Reading a nanobody interface against an MmcQ/YjbR family protein

The target, an MmcQ/YjbR family DNA-binding protein from Holdemanella (possibly a single domain): MFFASDQANRIANLIYERYGVKPDFPWKDDNGVFRHLDNNKWFSLIMYVSLDALLKNGDSHMLNIMNVKIDISKRDELYEIKGIYPAFHMNHKTWISVVLDDTICDYKIIELIQSSFDLTK

The starting nanobody, which is the binder: QVQLVESGGGLVRPGGSLRLSCAASGSIFTFDPMGWYRQAPGKQRELVARIWIDGSTKYADSVKGRFTISRDNAKNAVYLQMNSLKPEDTAVYYCNAVSRGDDMADYWGQGTQVTVSS

Modelled complex:
């Protein structure tokens, strides 16, 4: 168990099952990055943030989010999905944040991770 | 735009020393952490050493006692002093820097070759 939410830990387990990758914690906190085994570039991050930090909406509720790289041509479509937002503290052109509170099912999240994995190779 | 530029690689005999340097150019963030990775032919890239802004360090077991990482926060530079070099240290060495704050990103240099051979 690396993360606070049940979904975040399920996703971390699925990443390990699919890619053989365990999270790296470069800031000595519970914000984890998932790196390609061959070149160590990031393909996904799982962070613990307030909803206000993510959305600027005044909601202090804490949650896990996942940042993934996306095909920029699909960004506007992805923003239509509840639970997908401009990336927390990353380049908004090519990264998104996905809430890990079961708003989006694990299979969709794995699809997004696979796309990020392919785009970051 | 940030560029990491490594220098100091080369050919050295076993038991020799090299000092690698890496400096960030372009837009300047405070990086935390900075580090060195290496990749030998046919192998996966591995962490060699990492240094945080507070001065704490982490080393791969294979280099402990032989390599020393240091940083100059004012210059956004990181260094790797490599002593008692072995043929097994032969690899391309990559500088890595992680920005934090509003523009989190993982930056990599293009690498510098270190060859340890008689």
């Amino acid at each position: 168990m690396f993360f606070a939410s049940d979904q975040a830990n399920r996703i971390a387990n699925l990443i390990y099952e699919r890619y053989g990758v365990k999270p790296d914690f470069p800031w000595k906190d519970d914000n984890g990055v998932f790196r390609h085994l061959d070149n160590n570039k990031w393909f996904s991050l799982i962070m613990y943030v307030s909803l206000d930090a993510l959305l600027k909406n005044g909601d202090s509720h804490m949650l896990n989010i996942m940042n993934v790289k996306i095909d920029i041509s699909k960004r506007d479509e992805l923003y239509e999905i509840k639970g997908i937002y401009p990336a927390f503290h990353m380049n908004h052109k090519t990264w998104i944040s996905v809430v890990l509170d079961d708003t989006i099912c694990d299979y969709k999240i794995i699809e997004l991770i696979q796309s990020s994995f392919d785009l970051t190779k | 735009q940030v560029q990491l530029v490594e220098s100091g690689g080369g050919l050295v005999r076993p038991g020799g020393s090299l000092r690698l340097s890496c400096a960030a150019s372009g837009s300047i963030f405070t990086f935390d952490p900075m580090g060195w990775y290496r990749q030998a032919p046919g192998k996966q890239r591995e962490l060699v050493a990492r240094i945080w802004i507070d001065g704490s360090t982490k080393y791969a077991d294979s280099v402990k006692g032989r390599f020393t990482i240091s940083r100059d926060n004012a210059k956004n530079a990181v260094y790797l002093q490599m002593n008692s070099l072995k043929p097994e240290d032969t690899a391309v060495y990559y500088c890595n820097a992680v920005s934090r704050g509003d523009d989190m990103a993982d930056y990599w240099g293009q690498g510098t070759q270190v060859t340890v051979s008689s």

The site is mostly loops: the target's Asp24 to Asp29, Leu37 to Trp42 and His89 to Asn91, flanked by strand residues such as Arg35 and Met47. The binder meets it with all three CDR loops and part of its framework. Numbering is sequential along each chain, with no antibody scheme.

All structures and shifts in binding described here come from computation, and no experiment has confirmed them. Each step changes the binder and is compared with the baseline, the best design so far.

What does D32E do in CDR1, where the binder's Asp32 has a backbone hydrogen bond to the target's Trp27? The change is predicted to be advantageous and enters the baseline. Glu32 makes the same bond and carries the same charge on a longer side chain, so the contacts do not explain the gain.

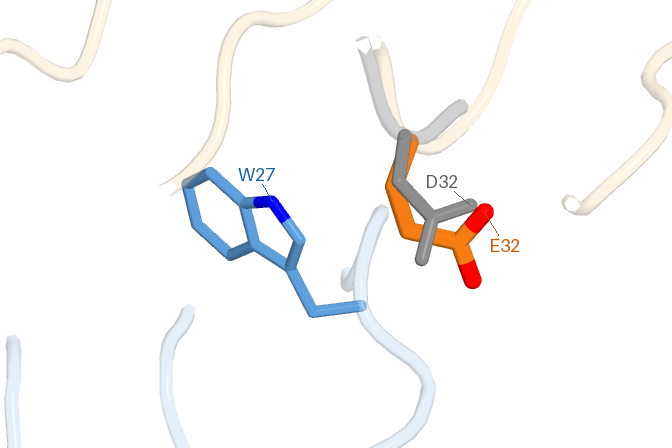
D32E beside the target's Trp27, with the old side chain gray, the new one orange and target residues blue. Dashes in these pictures mark polar contacts in a single prediction; a bond that most other predictions lack is treated as absent in the text.

In CDR3, Val98 rests against the target's Trp27 and Trp42, while Asp103 grazes His89, Met90 and Asn91. The binder's Met104 contacts Trp27, Met47 and His89, with a backbone-to-backbone hydrogen bond to His89. How does V98P + D103E + M104Y fare? The combination is predicted to be advantageous, and all three changes are kept.

Pro98 now lies against the target's Pro26 and Trp27, and Glu103 reaches Met90. Tyr104 keeps methionine's contacts and adds Trp42 and Leu45. The binder's Glu32 trades its hydrogen bond for packing against Trp27, which Pro33 also meets. Fuller coverage of this nonpolar surface probably helps, though the step cannot divide the credit.

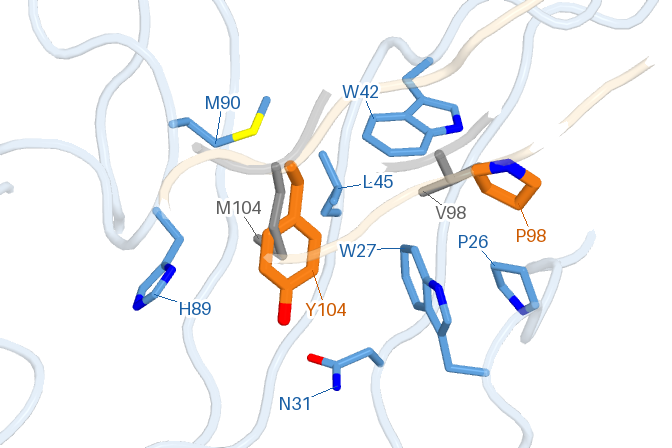
M104Y and V98P among the target's Pro26, Trp27, Trp42, Leu45 and His89.

The binder's Ser99 only brushes the target's Trp27 and Trp42. What follows from S99R? Arginine is predicted to be advantageous and joins the baseline. It touches both tryptophans just as lightly, although the binder's Tyr104 gains a hydrogen bond to the target's Asn31. Any benefit may be indirect, perhaps through the shape of CDR3.

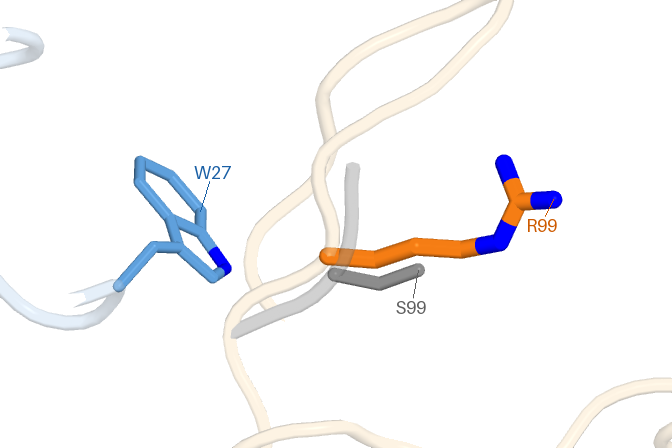
S99R near the target's Trp27.

What about W52E in CDR2, where Trp52 hydrogen-bonds to the backbone of the target's Pro26 and leans on Lys28? This is predicted to be severely damaging, so Trp52 stays. Glu52 still contacts Lys28, but forms no salt bridge with it and loses the bond to Pro26. The likely reason is that glutamate offers neither the indole's hydrogen-bond donor nor its broad face for the lysine's carbon chain.

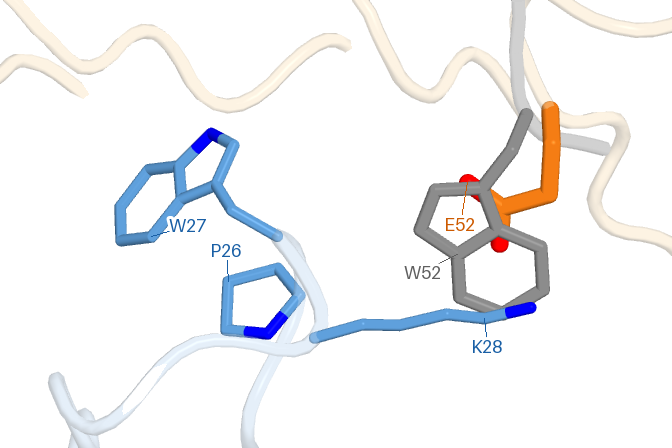
W52E with the target's Pro26, Trp27 and Lys28.

The binder's Pro33 sits against the target's Pro26 and Trp27. What is the effect of P33A? The baseline holds, since alanine is predicted to be damaging. Ala33 hardly reaches Pro26 and no longer meets Trp27. A methyl group seems too small to replace the ring, and CDR1 may also lose some rigidity.

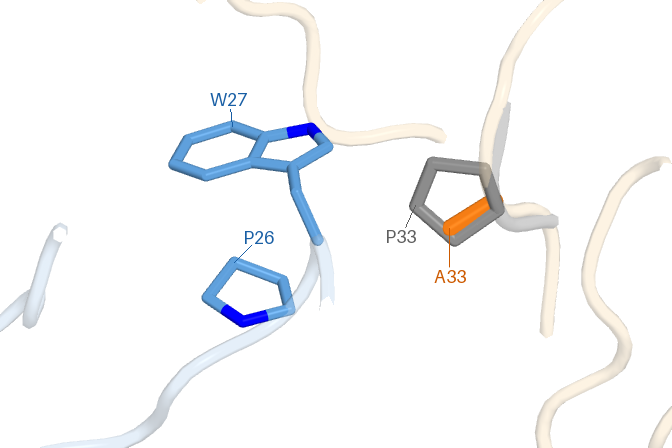
P33A next to the target's Pro26 and Trp27.

How does E32L + P33Y + Y104M turn out? The binder's Glu32 and Pro33 both contact the target's Trp27, with Pro33 also on Pro26. Tyr104 touches Trp27, Trp42, Met47 and His89, and hydrogen-bonds to Asn31 and the His89 backbone. The trio is predicted to be highly damaging and is discarded. No reliable bound arrangement emerges, so there are no new contacts to read. Altering several neighbours of Trp27 at once may be too disruptive, but no single change can be blamed.

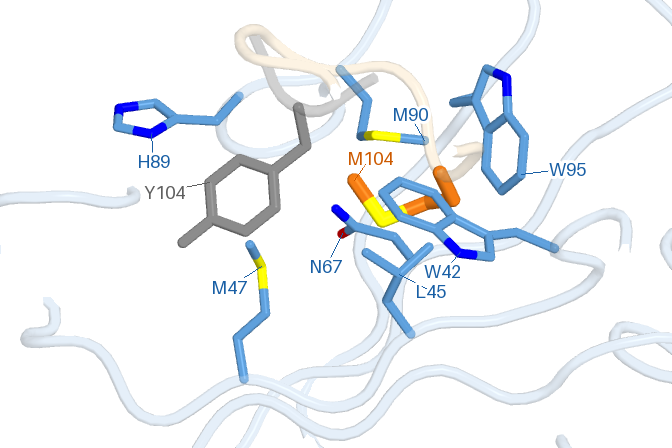
Y104M laid onto the baseline's pose, among the target's Trp42, Leu45, Met47 and His89.

In the baseline, Pro98 contacts the target's Pro26 and Trp27 and has a backbone hydrogen bond to Trp27. Arg100 lies along Trp27 and forms a salt bridge with the target's Asp29, while Tyr104 spans Trp27, Trp42, Met47 and His89. What comes of P98V + R100W + Y104I? Together they are predicted to be damaging, and none is kept.

Val98 touches Trp27 and Trp42 without the hydrogen bond. Trp100 reaches Met47 but gives up the salt bridge, and Ile104 adds the target's Phe88 but cannot bond to Asn31. The binder's Glu32 and Pro33 also stop packing against Trp27. The added nonpolar contacts apparently do not repay these losses, whichever matters most.

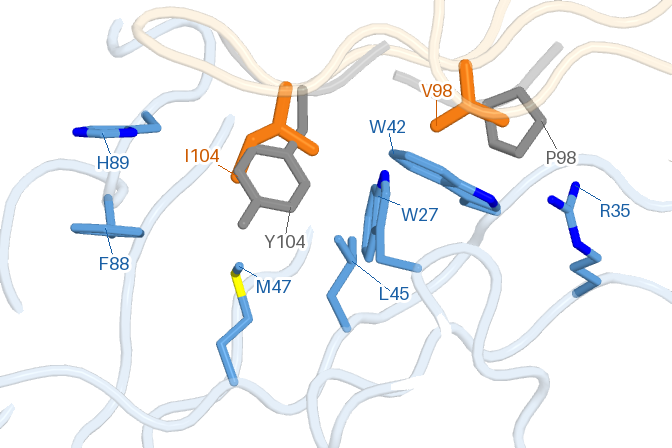
Y104I and P98V with the target's Trp27, Trp42, Met47, Phe88 and His89.

The binder's Trp52 engages the target's Pro26 and Lys28, Arg100 engages Trp27 and Asp29, and Gly101 bonds through its backbone to His89. Where does W52K + R100D + G101H lead? The set is predicted to be very damaging and is dropped. The complex cannot be modelled with confidence. In the baseline arrangement, Lys52 would face Lys28 and Asp100 would face Asp29, so repulsion between like charges is plausible, though the changes are not separated here.

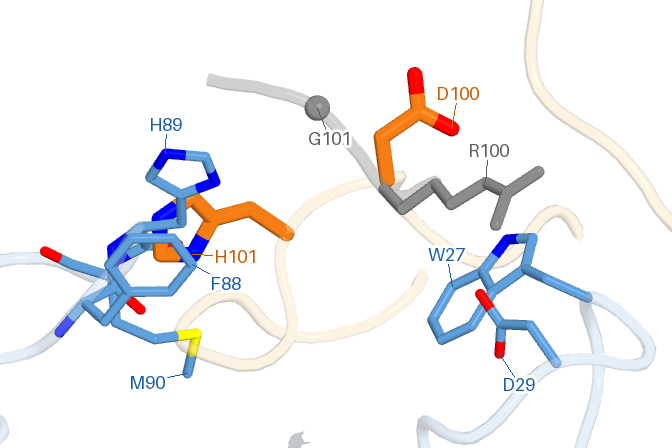
R100D and G101H laid onto the baseline's pose, near the target's Trp27, Asp29 and His89.

What does P98L do on its own, given the binder's Pro98 contacts with the target's Pro26 and Trp27 and its backbone bond to the latter? Leucine is predicted to be damaging, and proline remains. Leu98 touches both residues and adds Trp42, yet the hydrogen bond disappears, as does the packing of Glu32 and Pro33 against Trp27. Valine showed the same losses, which suggests that proline's compact, constrained ring helps seat the binder around Trp27.

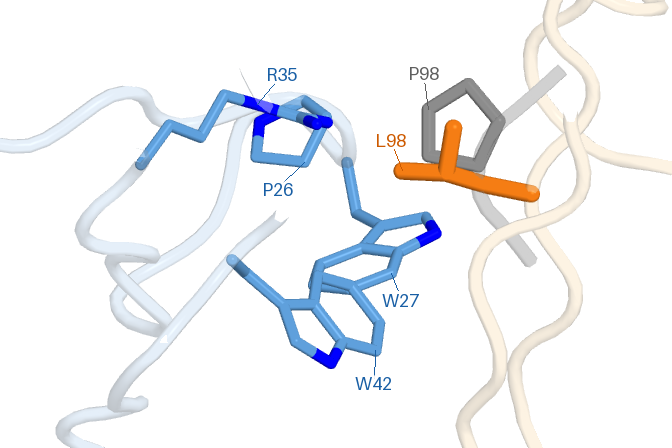
P98L among the target's Pro26, Trp27, Arg35 and Trp42.

The binder's Ala105 makes only glancing contact with the target's Trp42. How does A105V compare? It is predicted to be tolerated, with no clear gain, so the baseline keeps alanine. Val105 is just as marginal to Trp42, and its extra methyl groups probably find little to cover.

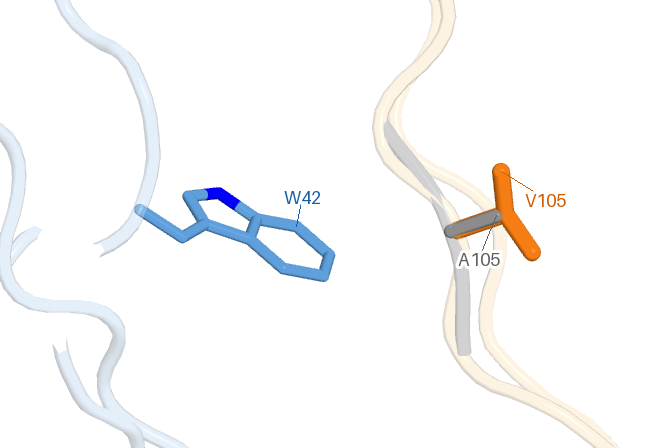
A105V beside the target's Trp42.

What happens with E103D, when the binder's Glu103 now only skims the target's His89, Met90 and Asn91? Predicted binding is essentially unchanged: the reversal is tolerated but not adopted. Asp103 grazes only His89, and Tyr104 loses its hydrogen bond to the target's Asn31. This suggests that neither the longer acid nor that bond contributes much.

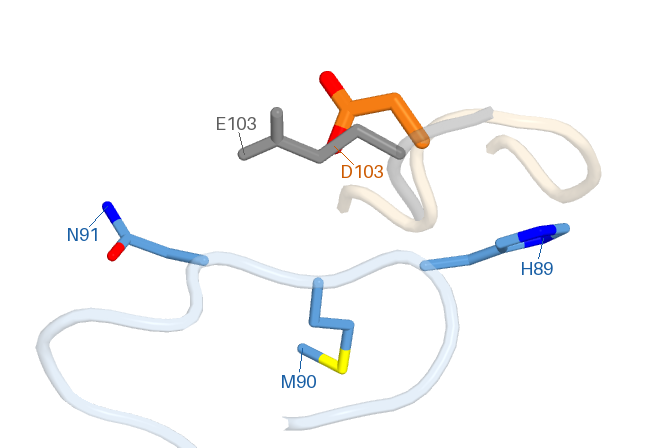
E103D near the target's His89, Met90 and Asn91.

And Y104M alone, replacing the tyrosine that contacts the target's Trp27, Trp42, Met47 and His89 and bonds to Asn31 and the His89 backbone? The return to methionine is predicted to be strongly damaging, so Tyr104 is retained. Met104 keeps the backbone bond and touches Trp27, Trp42, Leu45 and His89, but loses Met47 and Asn31.

Elsewhere, the binder's Gln39 and Pro98 lose hydrogen bonds to the target's Asp38 and Trp27, although Asp54 gains a salt bridge with Lys28. Since the Asn31 bond appeared dispensable in the previous step, tyrosine's value probably lies in a broad, rigid ring that fills this spot and steadies the wider interface.

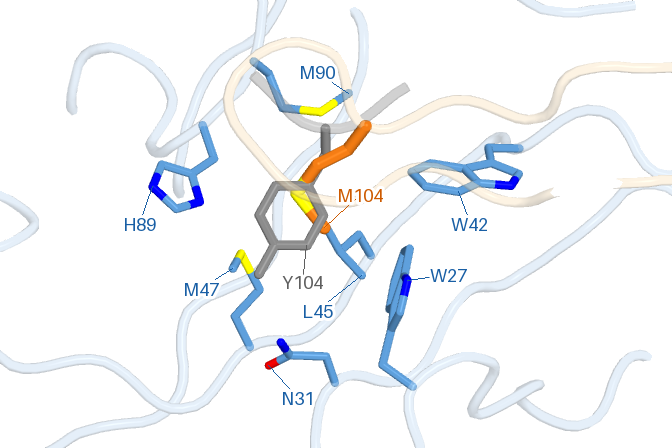
Y104M among the target's Trp27, Asn31, Trp42, Leu45, Met47 and His89.

What is the result of W52I + P98W + R99L? The binder's Trp52 holds the target's Pro26 and Lys28, Pro98 adjoins Pro26 and Trp27, and Arg99 lightly touches Trp27 and Trp42. This combination is predicted to be deeply damaging and is set aside. It yields no trustworthy model of the complex. Replacing Trp52 or Pro98 was already costly in prediction, making both reasonable suspects, but their shares are unknown.

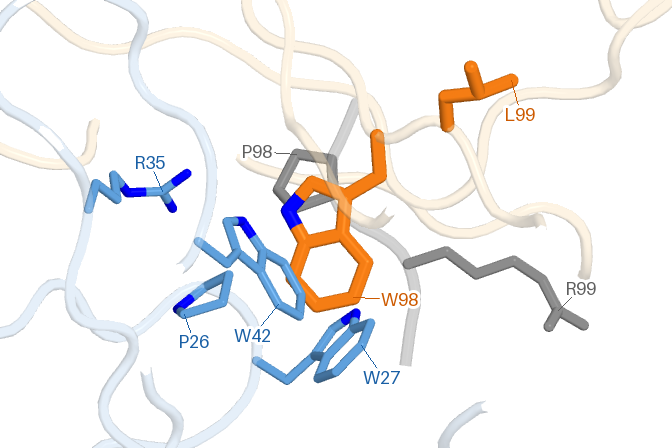
P98W and R99L with the target's Pro26, Trp27, Arg35 and Trp42.

What does E103Q do, taking the charge off a binder residue at the fringe of the target's His89, Met90 and Asn91? Glutamine is predicted to be tolerated, about level with the baseline, which keeps Glu103. Gln103 brushes His89 and Asn91. With aspartate also accepted, this position seems to depend little on exact length or charge.

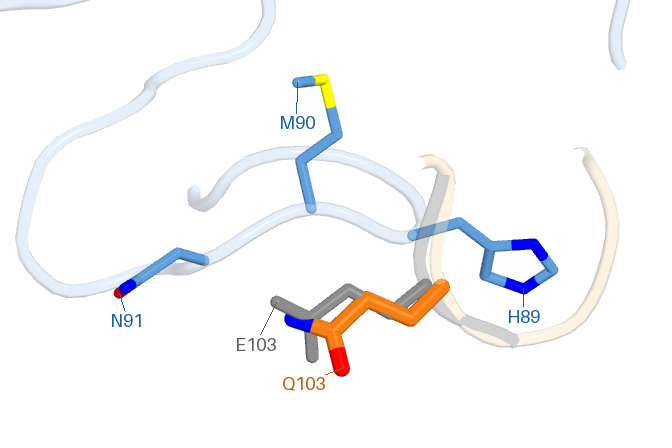
E103Q beside the target's His89, Met90 and Asn91.

How does R99L fare by itself, where the binder's Arg99 has slight contact with the target's Trp27 and Trp42? It is predicted to be tolerated, making no real difference, and Arg99 stays. Leu99 touches the same pair just as faintly. Arginine's predicted advantage over serine is therefore unlikely to come from charge. A larger side chain may suit the loop, but the contacts do not settle this.

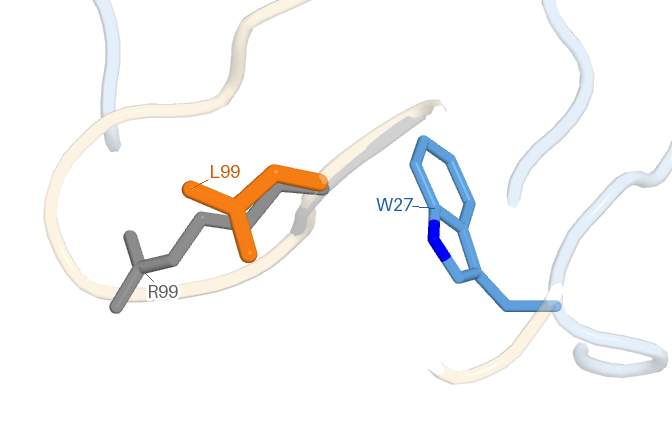
R99L near the target's Trp27.

The binder's Asp102 scarcely contacts the target's His89. What follows from D102K? Reversing the charge is predicted to be severely damaging, and Asp102 is kept. No dependable pose is found, and such a slight original contact does not explain why. Aspartate might support the CDR3 turn, or positive charge might be unwelcome here.

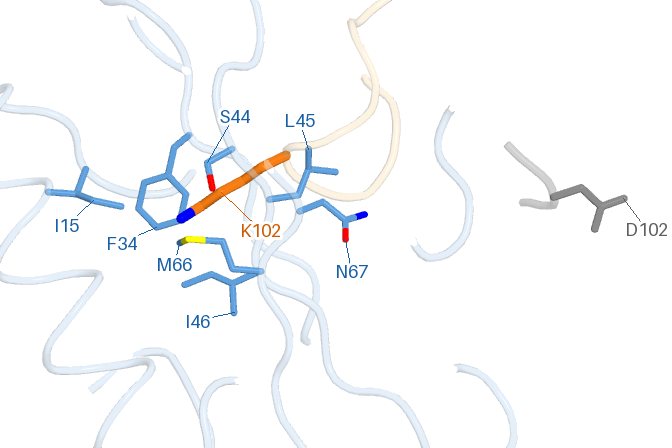
D102K laid onto the baseline's pose, with target residues including Phe34, Ser44, Leu45, Ile46 and Asn67.

The best design overall carries D32E + V98P + S99R + D103E + M104Y. It is predicted to bind far better than the start, with a confidently modelled interface.

Its sequence: QVQLVESGGGLVRPGGSLRLSCAASGSIFTFEPMGWYRQAPGKQRELVARIWIDGSTKYADSVKGRFTISRDNAKNAVYLQMNSLKPEDTAVYYCNAPRRGDEYADYWGQGTQVTVSS

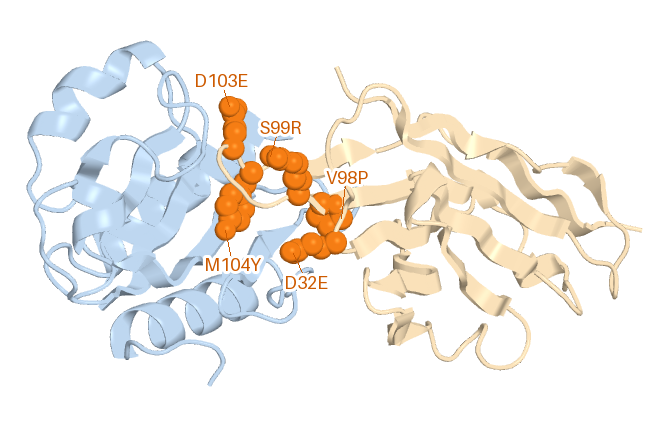
The whole final complex, with the target pale blue, the binder pale orange and side chains that differ from the start as orange spheres.

The predictions favor a binder that fits closely around the target's Pro26 and Trp27, using compact prolines at 33 and 98. They favor tyrosine at 104, its ring against Trp27, Trp42, Met47 and His89, and tryptophan at 52, bonding to the Pro26 backbone and covering Lys28. Glutamate is preferred to aspartate at 32, and arginine or leucine serves at 99. Positions 103 and 105 accept the modest changes tried.

Around this core, the binder's Arg50, Arg100 and Asp106 pair with the target's Asp24, Asp29 and Arg35. Gly101 bonds to His89, and framework residues Tyr37, Gln39, Gln44, Arg45 and Trp108 meet the target's loop from Leu37 to Asn40. These contacts are worth preserving, though none was tested alone. The predictions argue against shrinking Pro33, putting leucine at 98, exchanging the rings at 52 and 104 for glutamate and methionine, or placing lysine at 102.